# Fitting a helical minibinder to LDOC1

How do you persuade a surface that is partly oily and partly polar to trade water for a protein partner? This site on the target, LDOC1, mixes aromatic rings and small aliphatic side chains with charged groups and exposed backbone. Burying nonpolar surface generally pays, but a polar group stripped of water needs something in return.

The target sequence: MVDELVLLLHALLMRHRALSIENSQLMEQLRLLVCERASLLRQVRPPSCPVPFPETFNGESSRLPEFIVQTASYMLVNENRFCNDAMKVAFLISLLTGEAEEWVVPYIEMDSPILGDYRAFLDEMKQCFGWDDDEDDDDEEEEDDY

The starting minibinder, 67 residues long: PSLSSADEDEELEALRRKFERIWRFLRRQAKNEGERERAEENLRRFFMEDAEGEERAEDVIEEILAQ

The predicted pose of the binder on its target:
Amino acid sequence: MVDELVLLLHALLMRHRALSIENSQLMEQLRLLVCERASLLRQVRPPSCPVPFPETFNGESSRLPEFIVQTASYMLVNENRFCNDAMKVAFLISLLTGEAEEWVVPYIEMDSPILGDYRAFLDEMKQCFGWDDDEDDDDEEEEDDY
Amino acid sequence: PSLSSADEDEELEALRRKFERIWRFLRRQAKNEGERERAEENLRRFFMEDAEGEERAEDVIEEILAQ
Repeated sequence: MVDELVLLLHALLMRHRALSIENSQLMEQLRLLVCERASLLRQVRPPSCPVPFPETFNGESSRLPEFIVQTASYMLVNENRFCNDAMKVAFLISLLTGEAEEWVVPYIEMDSPILGDYRAFLDEMKQCFGWDDDEDDDDEEEEDDY
Repeated sequence: PSLSSADEDEELEALRRKFERIWRFLRRQAKNEGERERAEENLRRFFMEDAEGEERAEDVIEEILAQ
């Protein structure tokens, strides 16, 4: 009878509405859990990180030695986050700005093999931005005994 | 704090471009879905550590990863 079809339709509509409400509630709960997770991760961070987060590098040659030391030190104390060379290179690239950021773009577009080789990537940076160790050229020291 | 909307938009676009470039090559390096998920999580941490306190930066990152 038509009355039975109307009752069935009503039951289906109520079920659909209930599922839609549950879906909306689950989406809101997910959003809240993502926010809570982010907040808890900030709280669980060690209160004293032995190595500060590295500074960005904009391509100034005089700043390259400090960038390499800061990033290497950070990676050494956080080895669990840097499980392979691609992740190390990704970390370096994330810190590049200005001219250095523009410099790396062709390497990424070509899928250069240095993206998977941390030492090769550092060597390329040193060549392109002119790593200068000012103390290597001054091996002669005179003793001043006065 | 009152921040210029145009300046924030430029910073967010710079973040988006940098994140997309890095994510693209990391995806190609991953051998399987497990490595891809690890790269995703670690890249999220790299940028969220640097973008501390910027809720809009987090939205951009999640948008790219959902693609």

Every structure here, and every effect of a mutation, is computed rather than measured. The binder meets the target with two helices, and each mutant is made from, and compared with, the best design so far, called the baseline.

## 1. Q29Y + E49W

Binder Gln29, in helix 1, rests on target Ala86, and binder Glu49, in helix 2, on target Phe53. Is predicted binding worse or better with Q29Y + E49W?

Far worse. No reliable binding arrangement emerges, so there are no new contacts to read. The larger rings may crowd the interface, but either could be responsible.

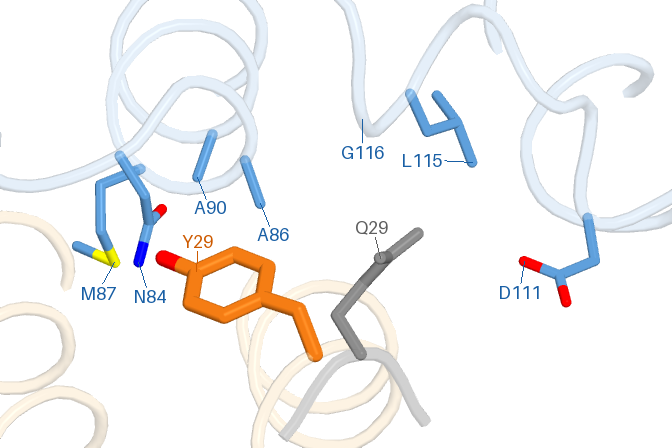
Q29Y laid onto the baseline's pose near target Ala86, Met87 and Leu115, with the old side chain gray, the new one orange and target residues blue. Only one of the repeated predictions is pictured each time, with dashes for its possible hydrogen bonds; the text follows the consensus of the predictions, so the two can differ.

## 2. F46M

Binder Phe46, in helix 2, nestles against target Phe82, Met87 and Phe91. Is F46M worth pursuing?

Not for predicted binding, which is about the same, so the baseline stays. Methionine keeps target Met87 and Phe91 but loses Phe82. A flexible, nonpolar chain can apparently do much of the ring's work.

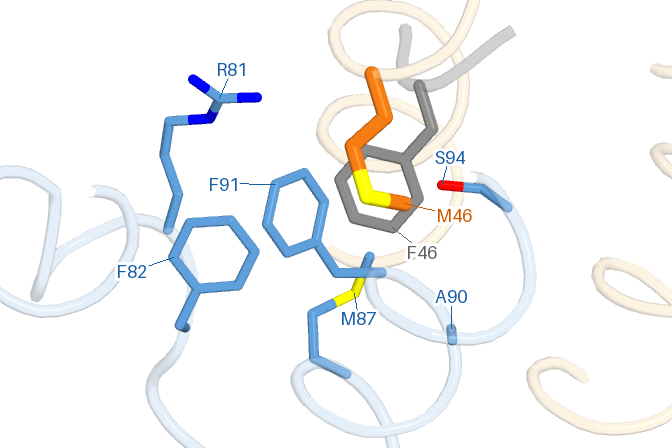
F46M beside target Phe82, Met87 and Phe91.

## 3. I22R + A39L

Binder Ile22, in helix 1, sits against target Ala90, Ile93 and Ser94, while binder Ala39, in helix 2, grazes target Met87. Is modelled binding impaired by I22R + A39L?

Yes, severely, and the binder can no longer be placed with confidence. Forcing a charge onto a largely nonpolar patch is a plausible cause, though the bulkier leucine may contribute.

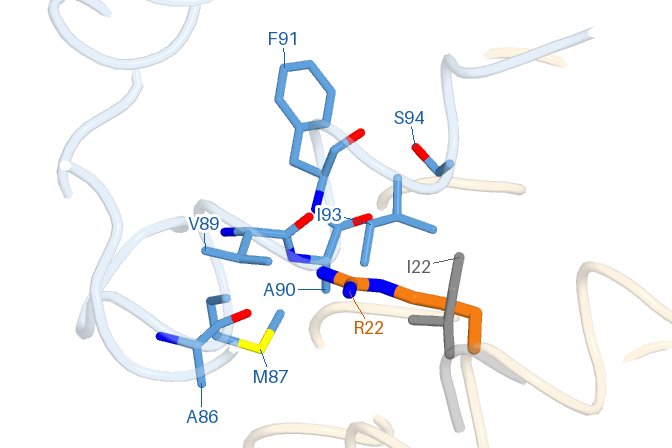
I22R laid onto the baseline's pose near target Ala90, Ile93 and Ser94.

## 4. E11R + F25I

In the binder's first helix, Glu11 has no consistent partner, while Phe25 covers target Ala90, Ile93 and Leu115. Does predicted binding survive E11R + F25I intact?

No, it weakens. Isoleucine meets target Ile108 and Leu115, leaving Ala90 and Ile93. Binder Phe19 replaces Phe47 against target Ser94, and binder Asp50 slips off target Phe53. Either the altered packing or the reversed charge could explain the loss.

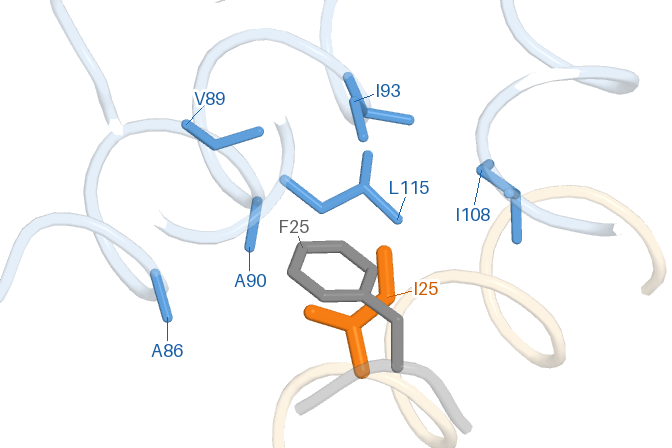
F25I among target Ala90, Ile93, Ile108 and Leu115.

## 5. R38L + R45F

In the binder's second helix, Arg38 makes no lasting target contact, and Arg45 lies near the target's similarly positive Arg81. Does R38L + R45F do anything to predicted binding at all?

Yes, it strengthens it, and this mutant becomes the baseline. Leucine reaches target Met87, phenylalanine lies against target Arg81, and binder Asn42 gains a hydrogen bond to that arginine. Relieved repulsion and added nonpolar contact may both help, but their shares cannot be separated.

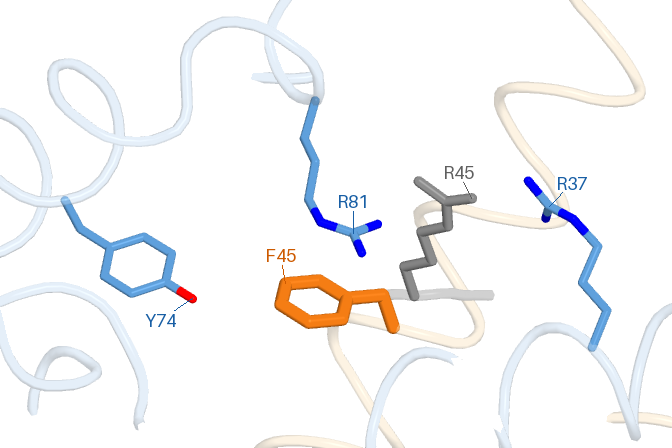
R45F near target Arg37, Tyr74 and Arg81.

## 6. E41Q

Binder Glu41, in helix 2, only brushes target Arg37. Would you classify computed binding with E41Q as increased, decreased or unchanged?

Essentially unchanged, so the mutation is not kept. Glutamine skims target Arg81, which binder Asn42 now also leans against. The charge at this peripheral position seems to matter little.

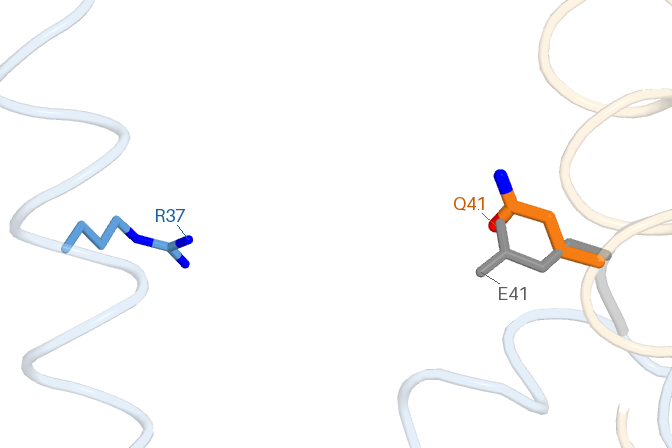
E41Q beside target Arg37.

## 7. K18T

Binder Lys18, in helix 1, hydrogen-bonds to the backbone of target Ser94 and Leu96 and lies along target Ser94 and Glu101. Is predicted binding worse or better with K18T?

Far worse. Threonine hydrogen-bonds to target Glu101 instead, and the binder shifts. Binder Arg21 gains a salt bridge to target Glu109, but binder Ile22 loses target Ser94, and binder Phe25 trades target Ala90 and Ile93 for Ala86. Threonine is probably too short to reach the backbone carbonyls that held lysine's amino group.

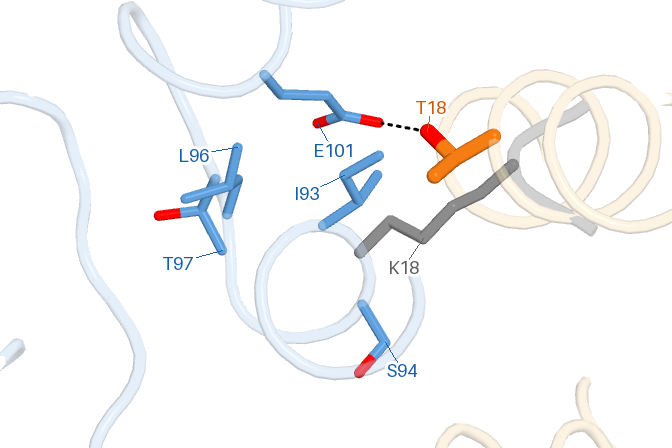
K18T near target Ser94, Leu96 and Glu101.

## 8. F25Y + F46H

Binder Phe25 contacts target Ala90, Ile93 and Leu115, and binder Phe46 now contacts target Phe82 and Phe91. Is F25Y + F46H worth pursuing?

No, it is predicted to bind far worse. Tyrosine keeps target Leu115 and hydrogen-bonds to its backbone but leaves Ala90 and Ile93, while histidine abandons the target's phenylalanines for Arg81. Binder Ile22, Leu26 and Asn42 also lose contacts. More polar rings may suit these oily patches poorly, though neither is tested alone.

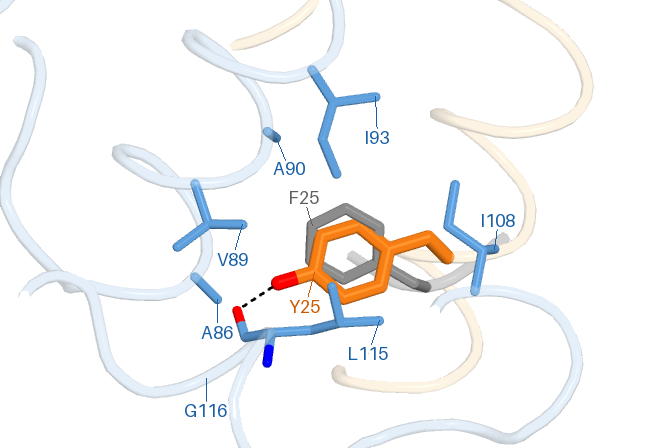
F25Y among target Ala90, Ile93 and Leu115.

## 9. R21W + R44I

Binder Arg21, in helix 1, stretches across target Val105 and Ile108, while binder Arg44, in helix 2, has no regular partner. Is modelled binding impaired by R21W + R44I?

Yes, impaired. Tryptophan meets target Ile93, Ile108 and Leu115, and isoleucine finds target Ala38. But the binder moves, pulling its Ile22 off target Ile93 and its Phe25 off target Ala90. The new contacts from either mutation may come at the expense of the existing fit.

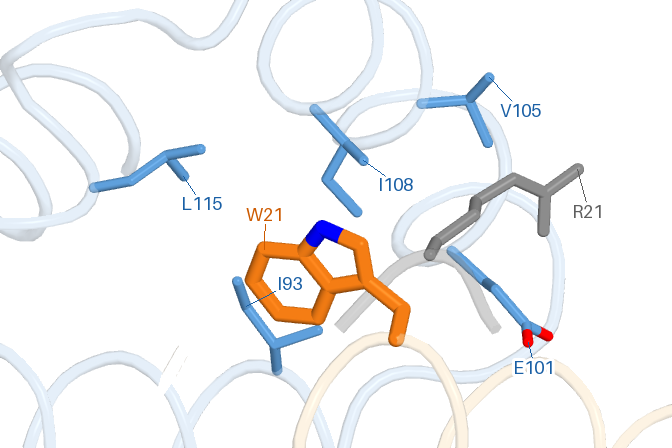
R21W near target Ile93, Val105, Ile108 and Leu115.

## 10. I22Q + F45W

Binder Ile22 rests on target Ala90, Ile93 and Ser94, and binder Phe45 on target Arg81. Does predicted binding survive I22Q + F45W intact?

No, it weakens greatly. The binder shifts, glutamine loses target Ala90, and tryptophan leaves target Arg81 for the target's own Arg45. Binder Asn42 loses its hydrogen bond as well. As with I22R, polarity at binder position 22 is a suspect, but a second mutation again clouds the case.

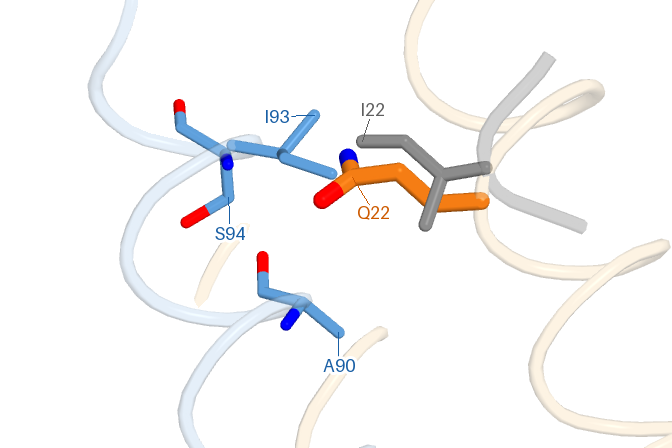
I22Q beside target Ala90, Ile93 and Ser94.

## 11. E35G

Binder Glu35, in helix 2, makes only glancing contact with target Met87. Does E35G do anything to computed binding at all?

Yes, it strengthens it, and the mutation joins the baseline. Glycine itself has no consistent target contact. Elsewhere, binder Phe46 reaches target Phe53, binder Asn42 settles against target Arg81, and binder Phe19 replaces Phe47 at target Ser94. Removing the side chain may let the helix seat differently, though local contacts do not explain the gain.

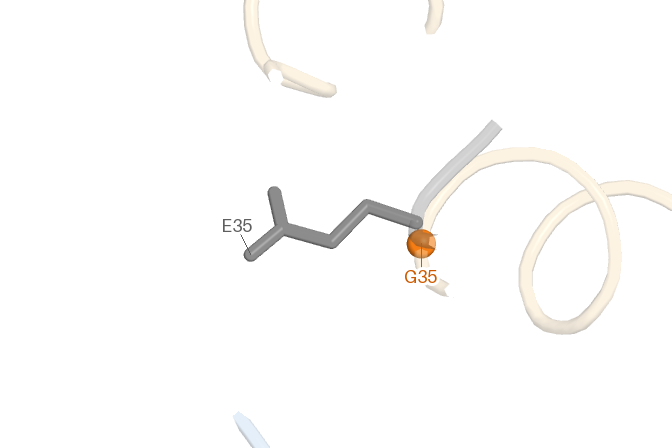
E35G, with no target residue close enough to be drawn.

## 12. K18A + D50P

Binder Lys18 still holds the backbone of target Ser94 and Leu96, while binder Asp50, in helix 2, grazes target Phe53, Ser94 and Leu95. Is predicted binding with K18A + D50P increased, decreased or unchanged?

Greatly decreased, with no dependable placement of the binder. Alanine cannot make lysine's hydrogen bonds, and proline tends to disrupt helices, so either or both may be responsible.

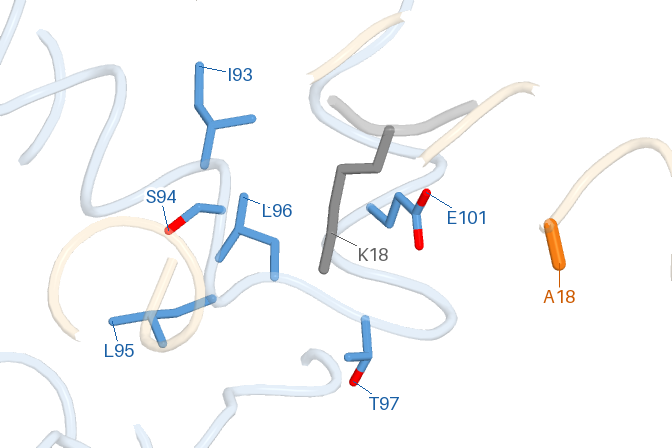
K18A laid onto the baseline's pose near target Ser94, Leu96 and Glu101.

## 13. F46W

Binder Phe46 now lies among target Phe53, Phe82, Met87 and Phe91. Is predicted binding worse or better with F46W?

Better, and the mutation is carried forward. Tryptophan keeps those partners and adds target Ala90 and Ser94. Binder Phe25 also gains target Ala86, and binder Leu38 regains target Met87. Methionine merely matched phenylalanine earlier, so this hollow probably has spare room that the larger ring fills.

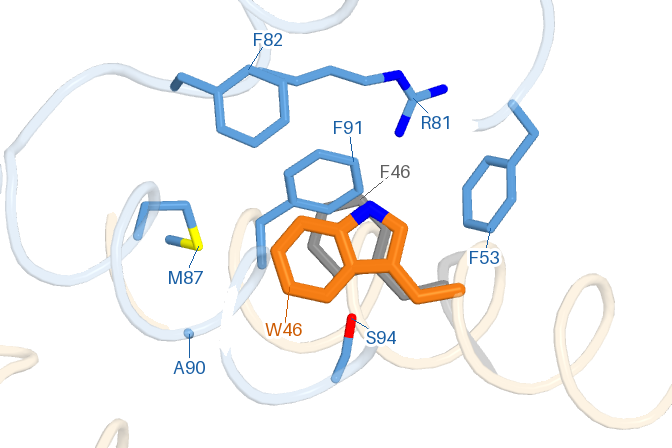
F46W among target Phe53, Phe82, Met87, Ala90, Phe91 and Ser94.

## 14. G35E

Binder Gly35 has no lasting contact with the target. With tryptophan now at binder position 46, is G35E worth pursuing?

No, it is predicted to bind worse. Glutamate brushes target Cys83, Asn84 and Met87, binder Ala39 meets target Met87, and binder Phe47 displaces Phe19 at target Ser94. The result agrees with mutant 11. Perhaps the carboxylate sheds some water without gaining a good partner.

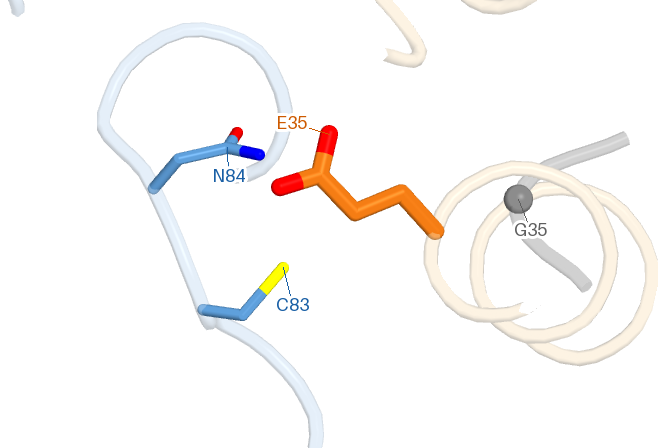
G35E near target Cys83 and Asn84.

## 15. G35E + D50L

Binder Gly35 still lacks a partner, and binder Asp50 only skims target Phe53, Ser94 and Leu95. Is modelled binding impaired by G35E + D50L?

Not at all; it is enhanced, and both mutations enter the baseline. Glutamate makes the same faint contacts as before, while leucine settles against target Phe53 and Ser94. Because G35E alone hurts this same baseline, the credit goes to D50L. A nonpolar chain likely suits the target's aromatic ring better than a carboxylate does.

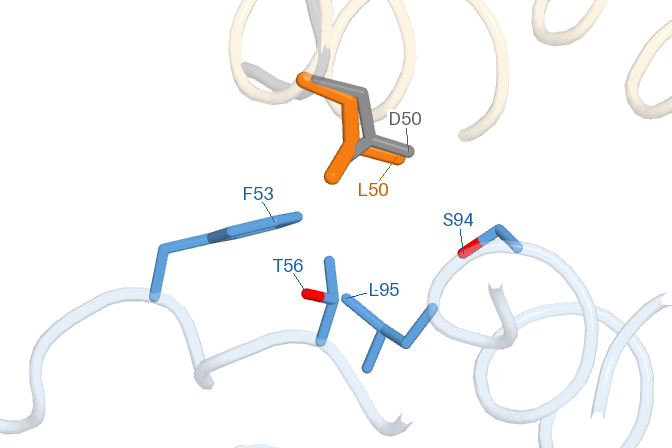
D50L beside target Phe53, Thr56, Ser94 and Leu95.

## 16. F25I

Binder Phe25 now touches target Ala86 and Leu115. Does predicted binding survive F25I intact?

Yes, about intact, but without a gain the baseline stays. Isoleucine keeps target Leu115 and exchanges Ala86 for Ile108, apparently an even nonpolar trade. This does not prove that E11R caused the loss in mutant 4, because the baseline and the ring's contacts have since changed.

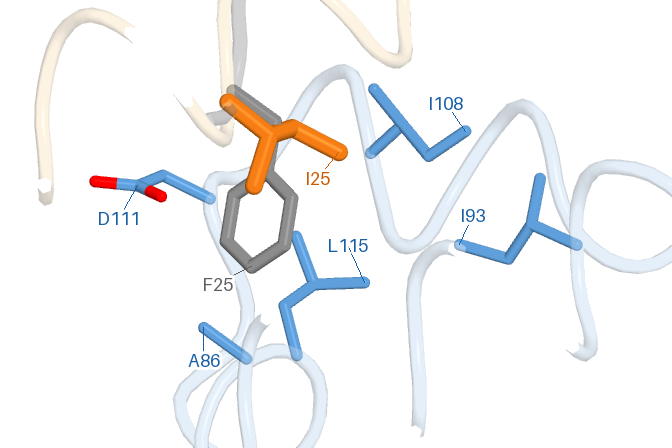
F25I near target Ala86, Ile108 and Leu115.

## What does LDOC1 want from a binder?

The best design is mutant 15, which differs from the start by R38L + R45F + F46W + D50L, with position 35 back at glutamate. It is predicted to bind far better than the starting design, and its interface is modelled with confidence.

Its sequence: PSLSSADEDEELEALRRKFERIWRFLRRQAKNEGERELAEENLRFWFMELAEGEERAEDVIEEILAQ

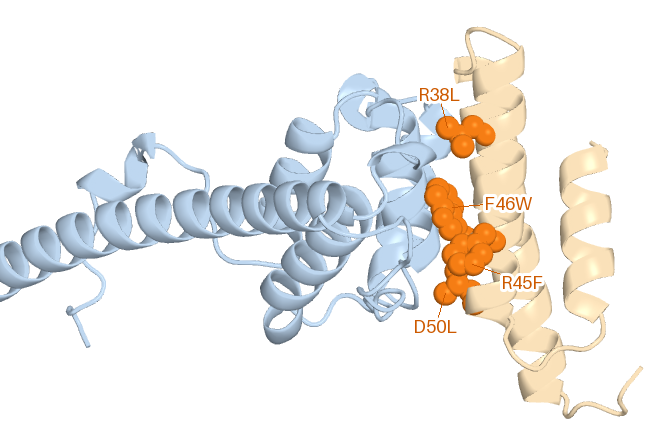
The final complex, with the target pale blue, the binder pale orange and side chains that differ from the start shown as orange spheres.

On the binder's first helix, the predictions favor Lys18, a long hydrogen-bond donor that reaches the backbone of target Ser94 and Leu96. Nonpolar binder Ile22 and Leu26 cover the target helix around Ala90, and position 25 accepts phenylalanine or isoleucine in the final setting. Binder Arg21 and Arg28 add salt bridges to target Glu109 and Asp111.

On the second helix, they favor a large aromatic at position 46, in the hollow lined by target Phe53, Phe82, Met87 and Phe91, and leucine at 50 beside target Phe53. Binder Leu38 and Phe45 are favored as a pair, with binder Asn42 hydrogen-bonding to target Arg81. Glycine beats glutamate at binder position 35 in both direct comparisons, though it is untested alongside Leu50.

The predictions argue against shortening binder Lys18. More tentatively, since the evidence comes from paired mutations, they disfavor polar side chains at binder positions 22 and 46, a positive charge facing target Arg81, proline at binder position 50, and bulky rings at binder positions 21, 29 and 49.